The binder covers a patch of holo-[acyl-carrier-protein] synthase from Clostridia where an exposed loop lies beside short stretches of helix. The loop offers threonines, an aspartate and accessible backbone, while the helices mix acidic and hydrophobic side chains.

Target sequence: MLIGADILDLERIKIIERKKSILCRLFTPLELESTVKLNYREKIITLGSMLAAKEAVAKALGTGFTDTIGTQDIQIIINENGERKIEFLNTAKSFADELGVTEAHLTIDTENKLVVALVALERGFFI

The starting antibody Fv: VH: QVQLTESGPGLVAPSQSLSITCTVSGFSLTDYRVHWVRQPPGKGLEWLVVIYYNDNEKYNSALKSRLSISKDNSKSQVFLKMNSLQTDDTAMYYCARSPPFVYWGQGTTLTVSS VL: DIELTQSPATLSVTPGDSVSLSCRASQSVGRFLHWYQQKSHESPRLLIKYISKLESGIPSRFSGSGSGTDFTLSINSVETEDFGMYFCQQAKSVPFTFGGGTKLEIK

Binder residues are labelled HC (heavy chain) or LC (light chain), and unlabelled residues belong to the target. Numbering runs sequentially along each chain, without an antibody numbering scheme. Each variant is compared with the parent sequence, meaning the best design so far. All structures and binding effects here are computed, and only experiments could confirm them.

## Variant 1: HC 33 and 53, LC 53

For HC R33S + HC Y53F + LC K53E, predicted affinity is sharply down. In the parent, HC Arg33 in CDR-H1 forms a salt bridge with Asp73 and hydrogen bonds to the backbone of Asp67 and Thr68. HC Tyr53 in CDR-H2 bonds to the Gln72 backbone, and LC Lys53 in CDR-L2 lies against Glu98.

The variant has no reliable pose. Losing the arginine, removing a hydroxyl and placing an acid beside Glu98 could each contribute.

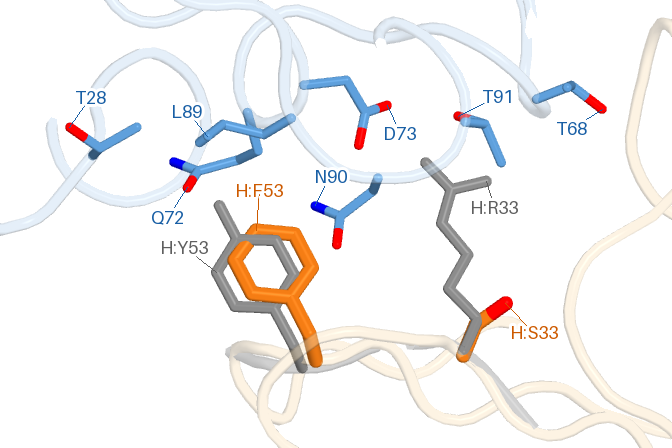
HC Y53F and HC R33S laid onto the parent's pose near Thr68, Gln72 and Asp73, with old side chains gray, new ones orange and target residues blue. Throughout, dashed lines are the polar contacts of just the one model drawn; the text goes by what most predictions agree on, which may be fewer bonds.

## Variant 2: LC 96

Where LC F96M is made, modelled affinity is preserved. This CDR-L3 position rests against Asp67 with either side chain, suggesting that nonpolar bulk suffices without a ring. The parent stays.

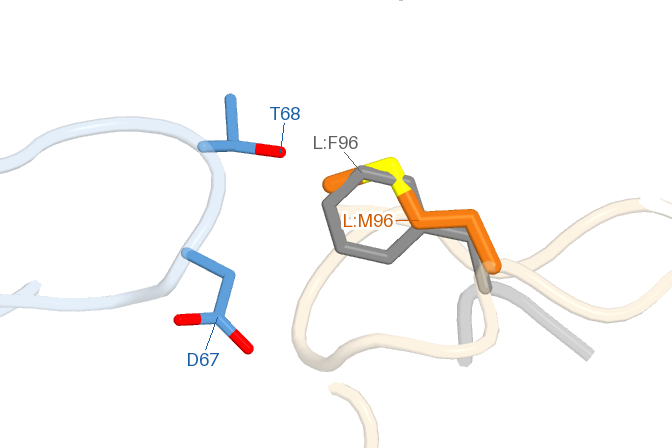
LC F96M beside Asp67 and Thr68.

## Variant 3: HC 31, LC 50 and 91

With HC D31Q + LC Y50D + LC A91G, the predicted hold on the target is much looser. Before the swaps, HC Asp31 in CDR-H1 grazes Asn90, LC Tyr50 in CDR-L2 packs against Phe95 and Glu98, and the backbone of LC Ala91 in CDR-L3 bonds to Thr68.

No dependable pose emerges. Aspartate trades a ring for a negative charge near Glu98, and glycine may loosen the loop, but their effects cannot be separated.

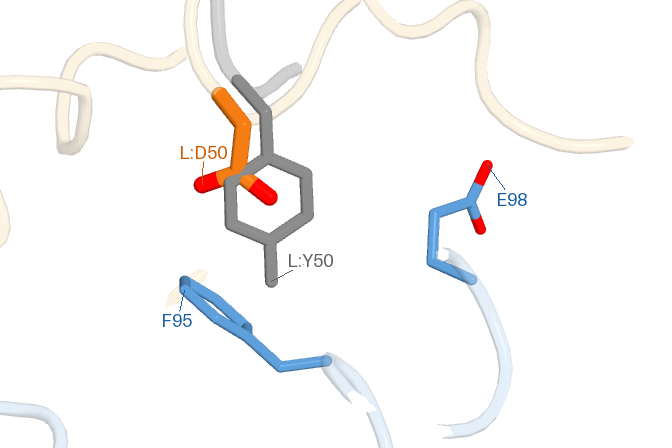
LC Y50D beside Phe95 and Glu98.

## Variant 4: HC 53 and 55, LC 96

HC Y53W + HC D55G + LC F96Y likely makes a far looser binder. The parent's HC Tyr53 contacts Gln72 and Asn90, nearby HC Asp55 has no steady partner, and LC Phe96 meets Asp67. The variant's placement is uncertain, so crowding by the larger side chains is only a guess.

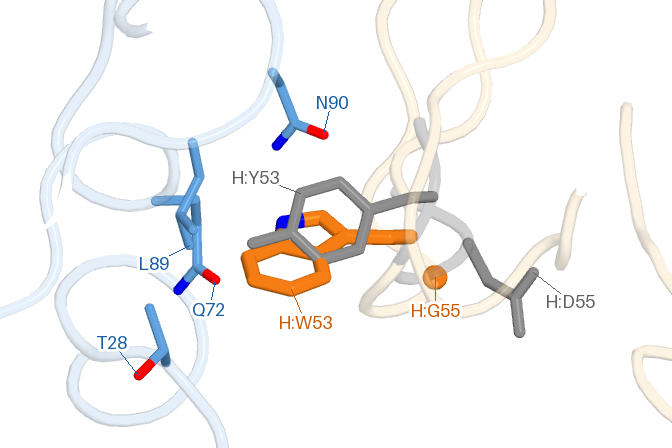
HC Y53W and HC D55G near Gln72, Leu89 and Asn90.

## Variant 5: HC 31

HC D31E is predicted to leave binding essentially unchanged. Glutamate keeps the charge and adds reach, yet only brushes Asn90, as aspartate does. The swap is not kept.

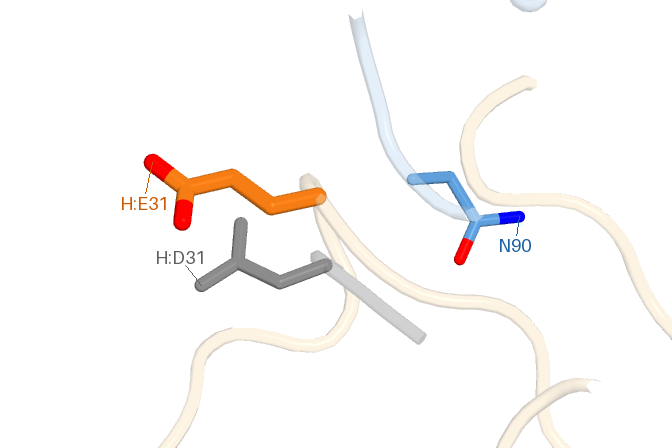
HC D31E beside Asn90.

## Variant 6: HC 31, LC 33 and 92

For HC D31E + LC L33F + LC K92Y, computed affinity is flat. HC Glu31 skims Leu89 and Asn90, while LC position 33 in CDR-L1 makes no lasting contact before or after. In CDR-L3, LC Tyr92 still leans on Thr66 but loses the backbone hydrogen bond to Asp67.

Elsewhere, LC Lys53 gains a salt bridge with Glu98 and HC Tyr53 loses its bond to Gln72. These changes may offset one another, and the parent stays.

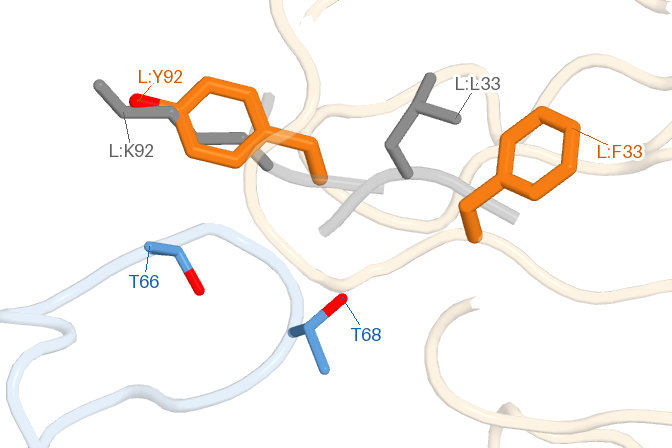
LC K92Y and LC L33F with Thr66 and Thr68.

## Variant 7: HC 58

Where HC K58Y is made, predicted affinity falls steeply. HC Lys58 in CDR-H2 forms a salt bridge with Asp67, which neutral tyrosine cannot supply, and the variant has no trustworthy pose. Because this swap stands alone, it points to the charge pair as an anchor, although the ring's bulk may also interfere.

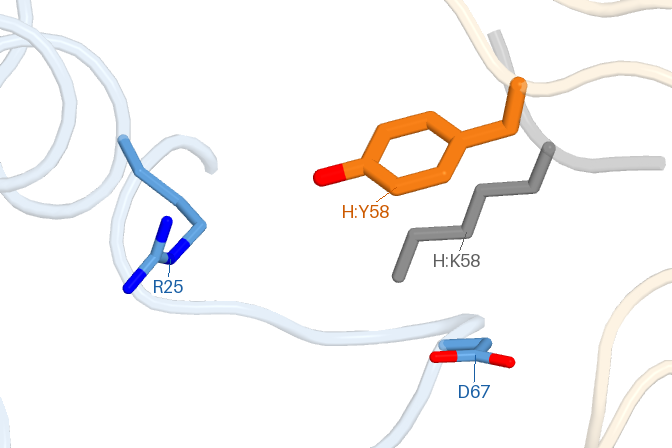
HC K58Y with Arg25 and Asp67.

## Variant 8: LC 31, 92 and 96

With LC R31L + LC K92L + LC F96S, the modelled hold is far looser than the parent's. LC Arg31 in CDR-L1 originally lies against Phe95, LC Lys92 against Thr66 and LC Phe96 against Asp67. The variant cannot be placed reliably. Small, polar serine may leave a gap that methionine fills, but the leucines could also be responsible.

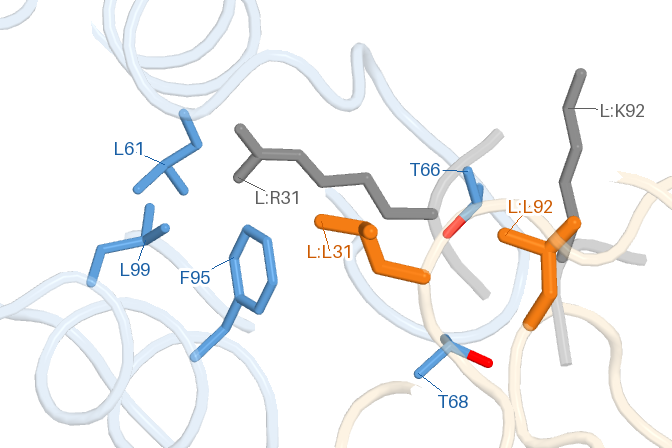
LC K92L and LC R31L near Thr66, Thr68 and Phe95.

## Variant 9: LC 53

LC K53F likely makes a tighter binder. Both side chains pack against Glu98, but a ring offers a broader, more rigid face to the glutamate's carbon chain. LC Lys49, in the framework, already pairs with its charge, so another lysine may add little.

LC Tyr50 gives up its Glu98 contact, while HC Lys58 gains packing against Asp67 and HC Pro99 against Thr68, hinting that the interface settles differently. This variant becomes the parent sequence.

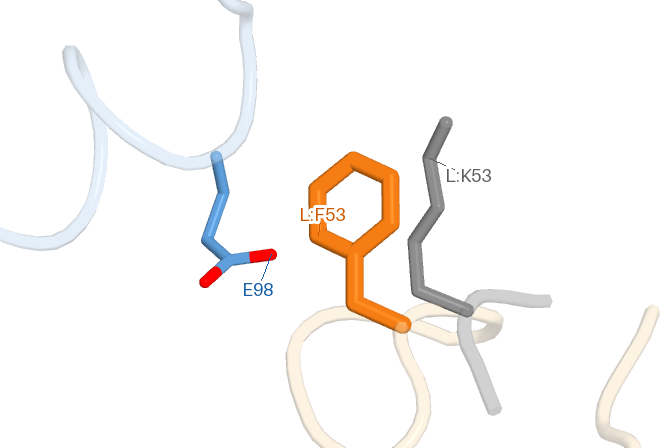
LC K53F beside Glu98.

## Variant 10: HC 31

On the new parent, HC D31E is again predicted to make no real difference. Contact with Asn90 remains marginal, and the new packing by HC Lys58 and HC Pro99 disappears, so those contacts alone may not explain the previous gain. HC Asp31 stays.

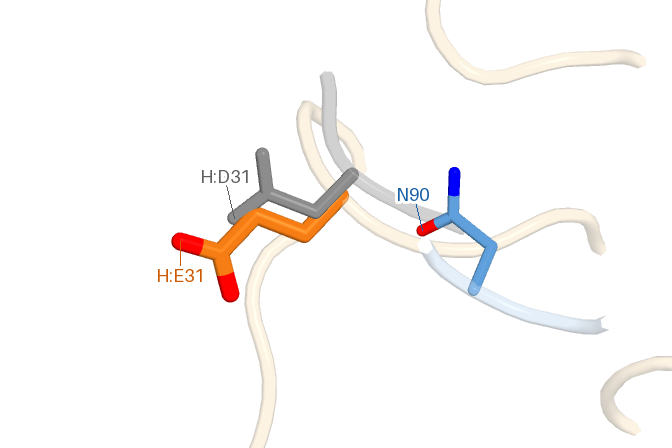
HC D31E next to Asn90.

## Variant 11: LC 50

For LC Y50L, predicted affinity is down by a wide margin. Leucine still touches Phe95, as tyrosine does, but LC Arg31 loses its contact there and HC Pro99 comes away from Thr68. Tyrosine's shape, and possibly its hydroxyl, may support the surrounding interface in a way that hydrophobicity alone cannot.

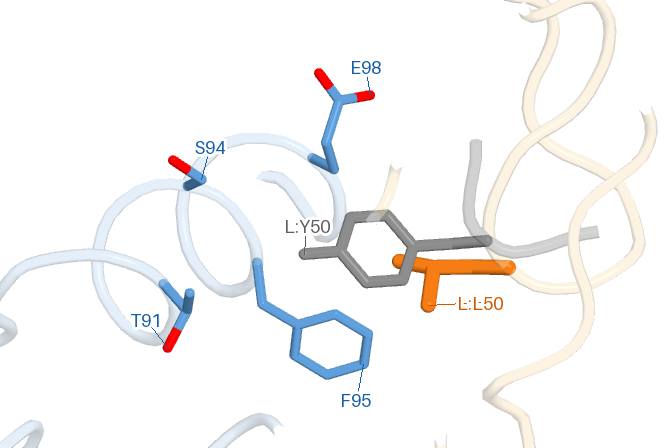
LC Y50L near Thr91, Phe95 and Glu98.

## Variant 12: HC 31 and 53, LC 31

Where HC D31E + HC Y53R + LC R31L is made, computed affinity holds about level. HC Arg53 keeps the bond to the Gln72 backbone but loses tyrosine's hydrogen bonds to Asp73 and Asn90 and its packing against Asn90. HC Glu31 stays peripheral, and LC Leu31 only grazes Phe95 and Leu61 through Thr63. The contacts do not explain why these losses cost so little. The parent stays.

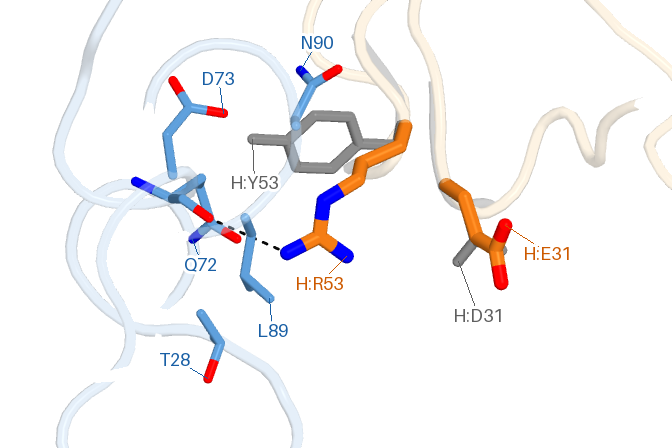
HC Y53R and HC D31E near Gln72, Asp73 and Asn90.

## Variant 13: HC 98, LC 31 and 92

With HC S98D + LC R31L + LC K92H, the predicted hold is firmer. In CDR-H3, HC Asp98 reaches Thr91, where serine has no steady contact. LC Leu31 takes over arginine's place against Phe95, a natural nonpolar pairing. LC His92 preserves both the Thr66 packing and the backbone bond to Asp67, while HC Lys58 loses its packing against Asp67.

The Thr91 contact is a plausible source of the gain, but no variant isolates it. All three swaps enter the parent sequence.

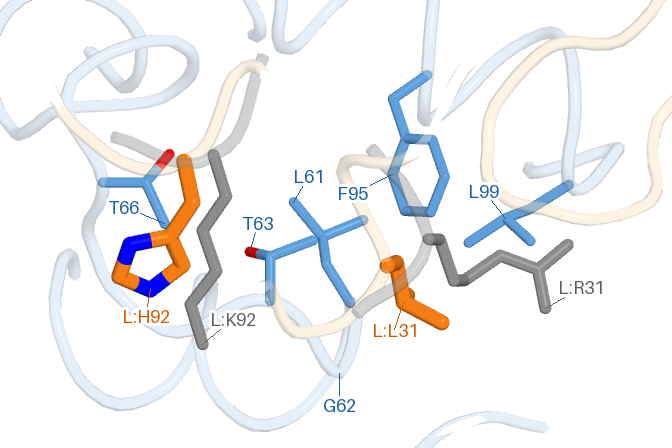
LC K92H and LC R31L near Thr63, Thr66 and Phe95.

## Variant 14: HC 99, LC 50 and 53

HC P99H + LC Y50F + LC F53R likely makes a much looser binder. In CDR-H3, HC His99 exchanges proline's packing against Thr68 for a backbone bond to Thr91. LC Phe50 touches Glu98 as well as Phe95, while LC Arg53 keeps Glu98 but loses the parent ring's contact with Leu99.

HC Asp98 switches from packing against Thr91 to hydrogen bonding with it, and HC Tyr53 loses its bond to Asp73. The new bonds apparently do not compensate for lost packing and proline's rigidity, though no single swap can be blamed.

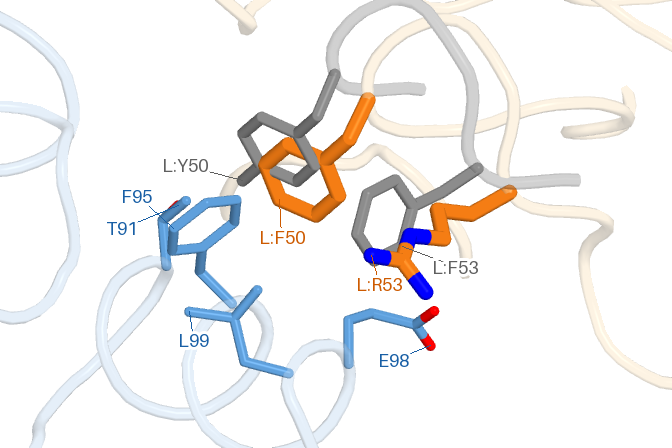
LC Y50F and LC F53R near Phe95, Glu98 and Leu99.

## Variant 15: LC 93

LC S93P is predicted to reduce binding greatly, leaving no credible pose. LC Ser93 hardly touches Asp67, but it sits in CDR-L3 between LC His92 and LC Val94, whose backbones both bond to that residue. Proline lacks an amide hydrogen and restricts backbone angles, so it may distort this arrangement.

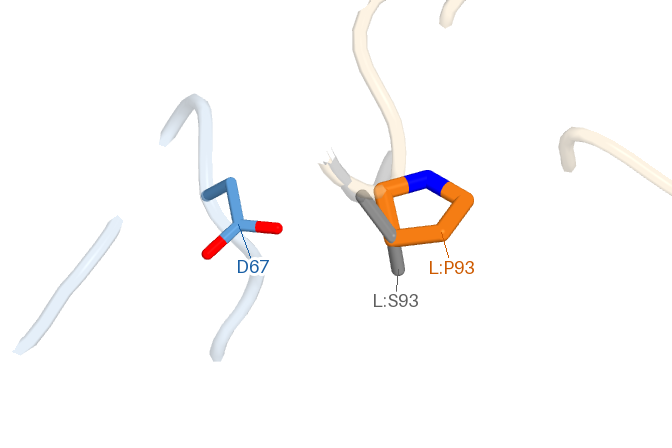
LC S93P beside Asp67.

## What the target wants

The best design is variant 13, carrying HC S98D + LC R31L + LC K53F + LC K92H. It is predicted to bind far better than the start, with a confidently modelled interface.

Final sequence: VH: QVQLTESGPGLVAPSQSLSITCTVSGFSLTDYRVHWVRQPPGKGLEWLVVIYYNDNEKYNSALKSRLSISKDNSKSQVFLKMNSLQTDDTAMYYCARDPPFVYWGQGTTLTVSS VL: DIELTQSPATLSVTPGDSVSLSCRASQSVGLFLHWYQQKSHESPRLLIKYISFLESGIPSRFSGSGSGTDFTLSINSVETEDFGMYFCQQAHSVPFTFGGGTKLEIK

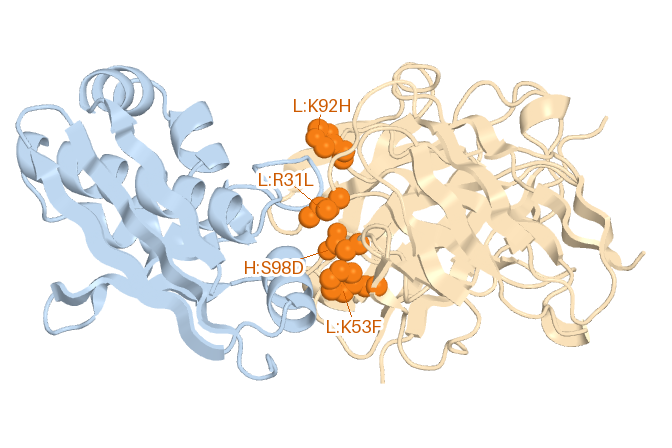
The whole final complex, with the target pale blue, the binder pale orange and side chains that differ from the start as orange spheres.

Around the target's loop, the predictions favor complementary charges and a well-shaped backbone. HC Lys58 pairs with Asp67, and HC Arg33 with Asp73. HC Tyr52 bonds to the Asp67 backbone, while the backbone of LC residues 91, 92 and 94 engages Asp67 and Thr68. LC Phe32 covers the loop's threonines and Ile69, HC Pro99 meets Thr68, and LC position 96 accepts phenylalanine or methionine.

On the helix bearing Phe95, Glu98 and Leu99, they favor tyrosine at LC 50 and phenylalanine at LC 53, with LC Lys49 supplying the positive charge. HC Asp98, LC Leu31 and LC His92 are supported as a set.

The clearest swaps to avoid are tyrosine at HC 58, leucine at LC 50 and proline at LC 93. Acids facing Glu98 and small side chains at HC 33 or LC 96 are also suspect, though tested only in combination. Lengthening the acid at HC 31 brings no predicted benefit.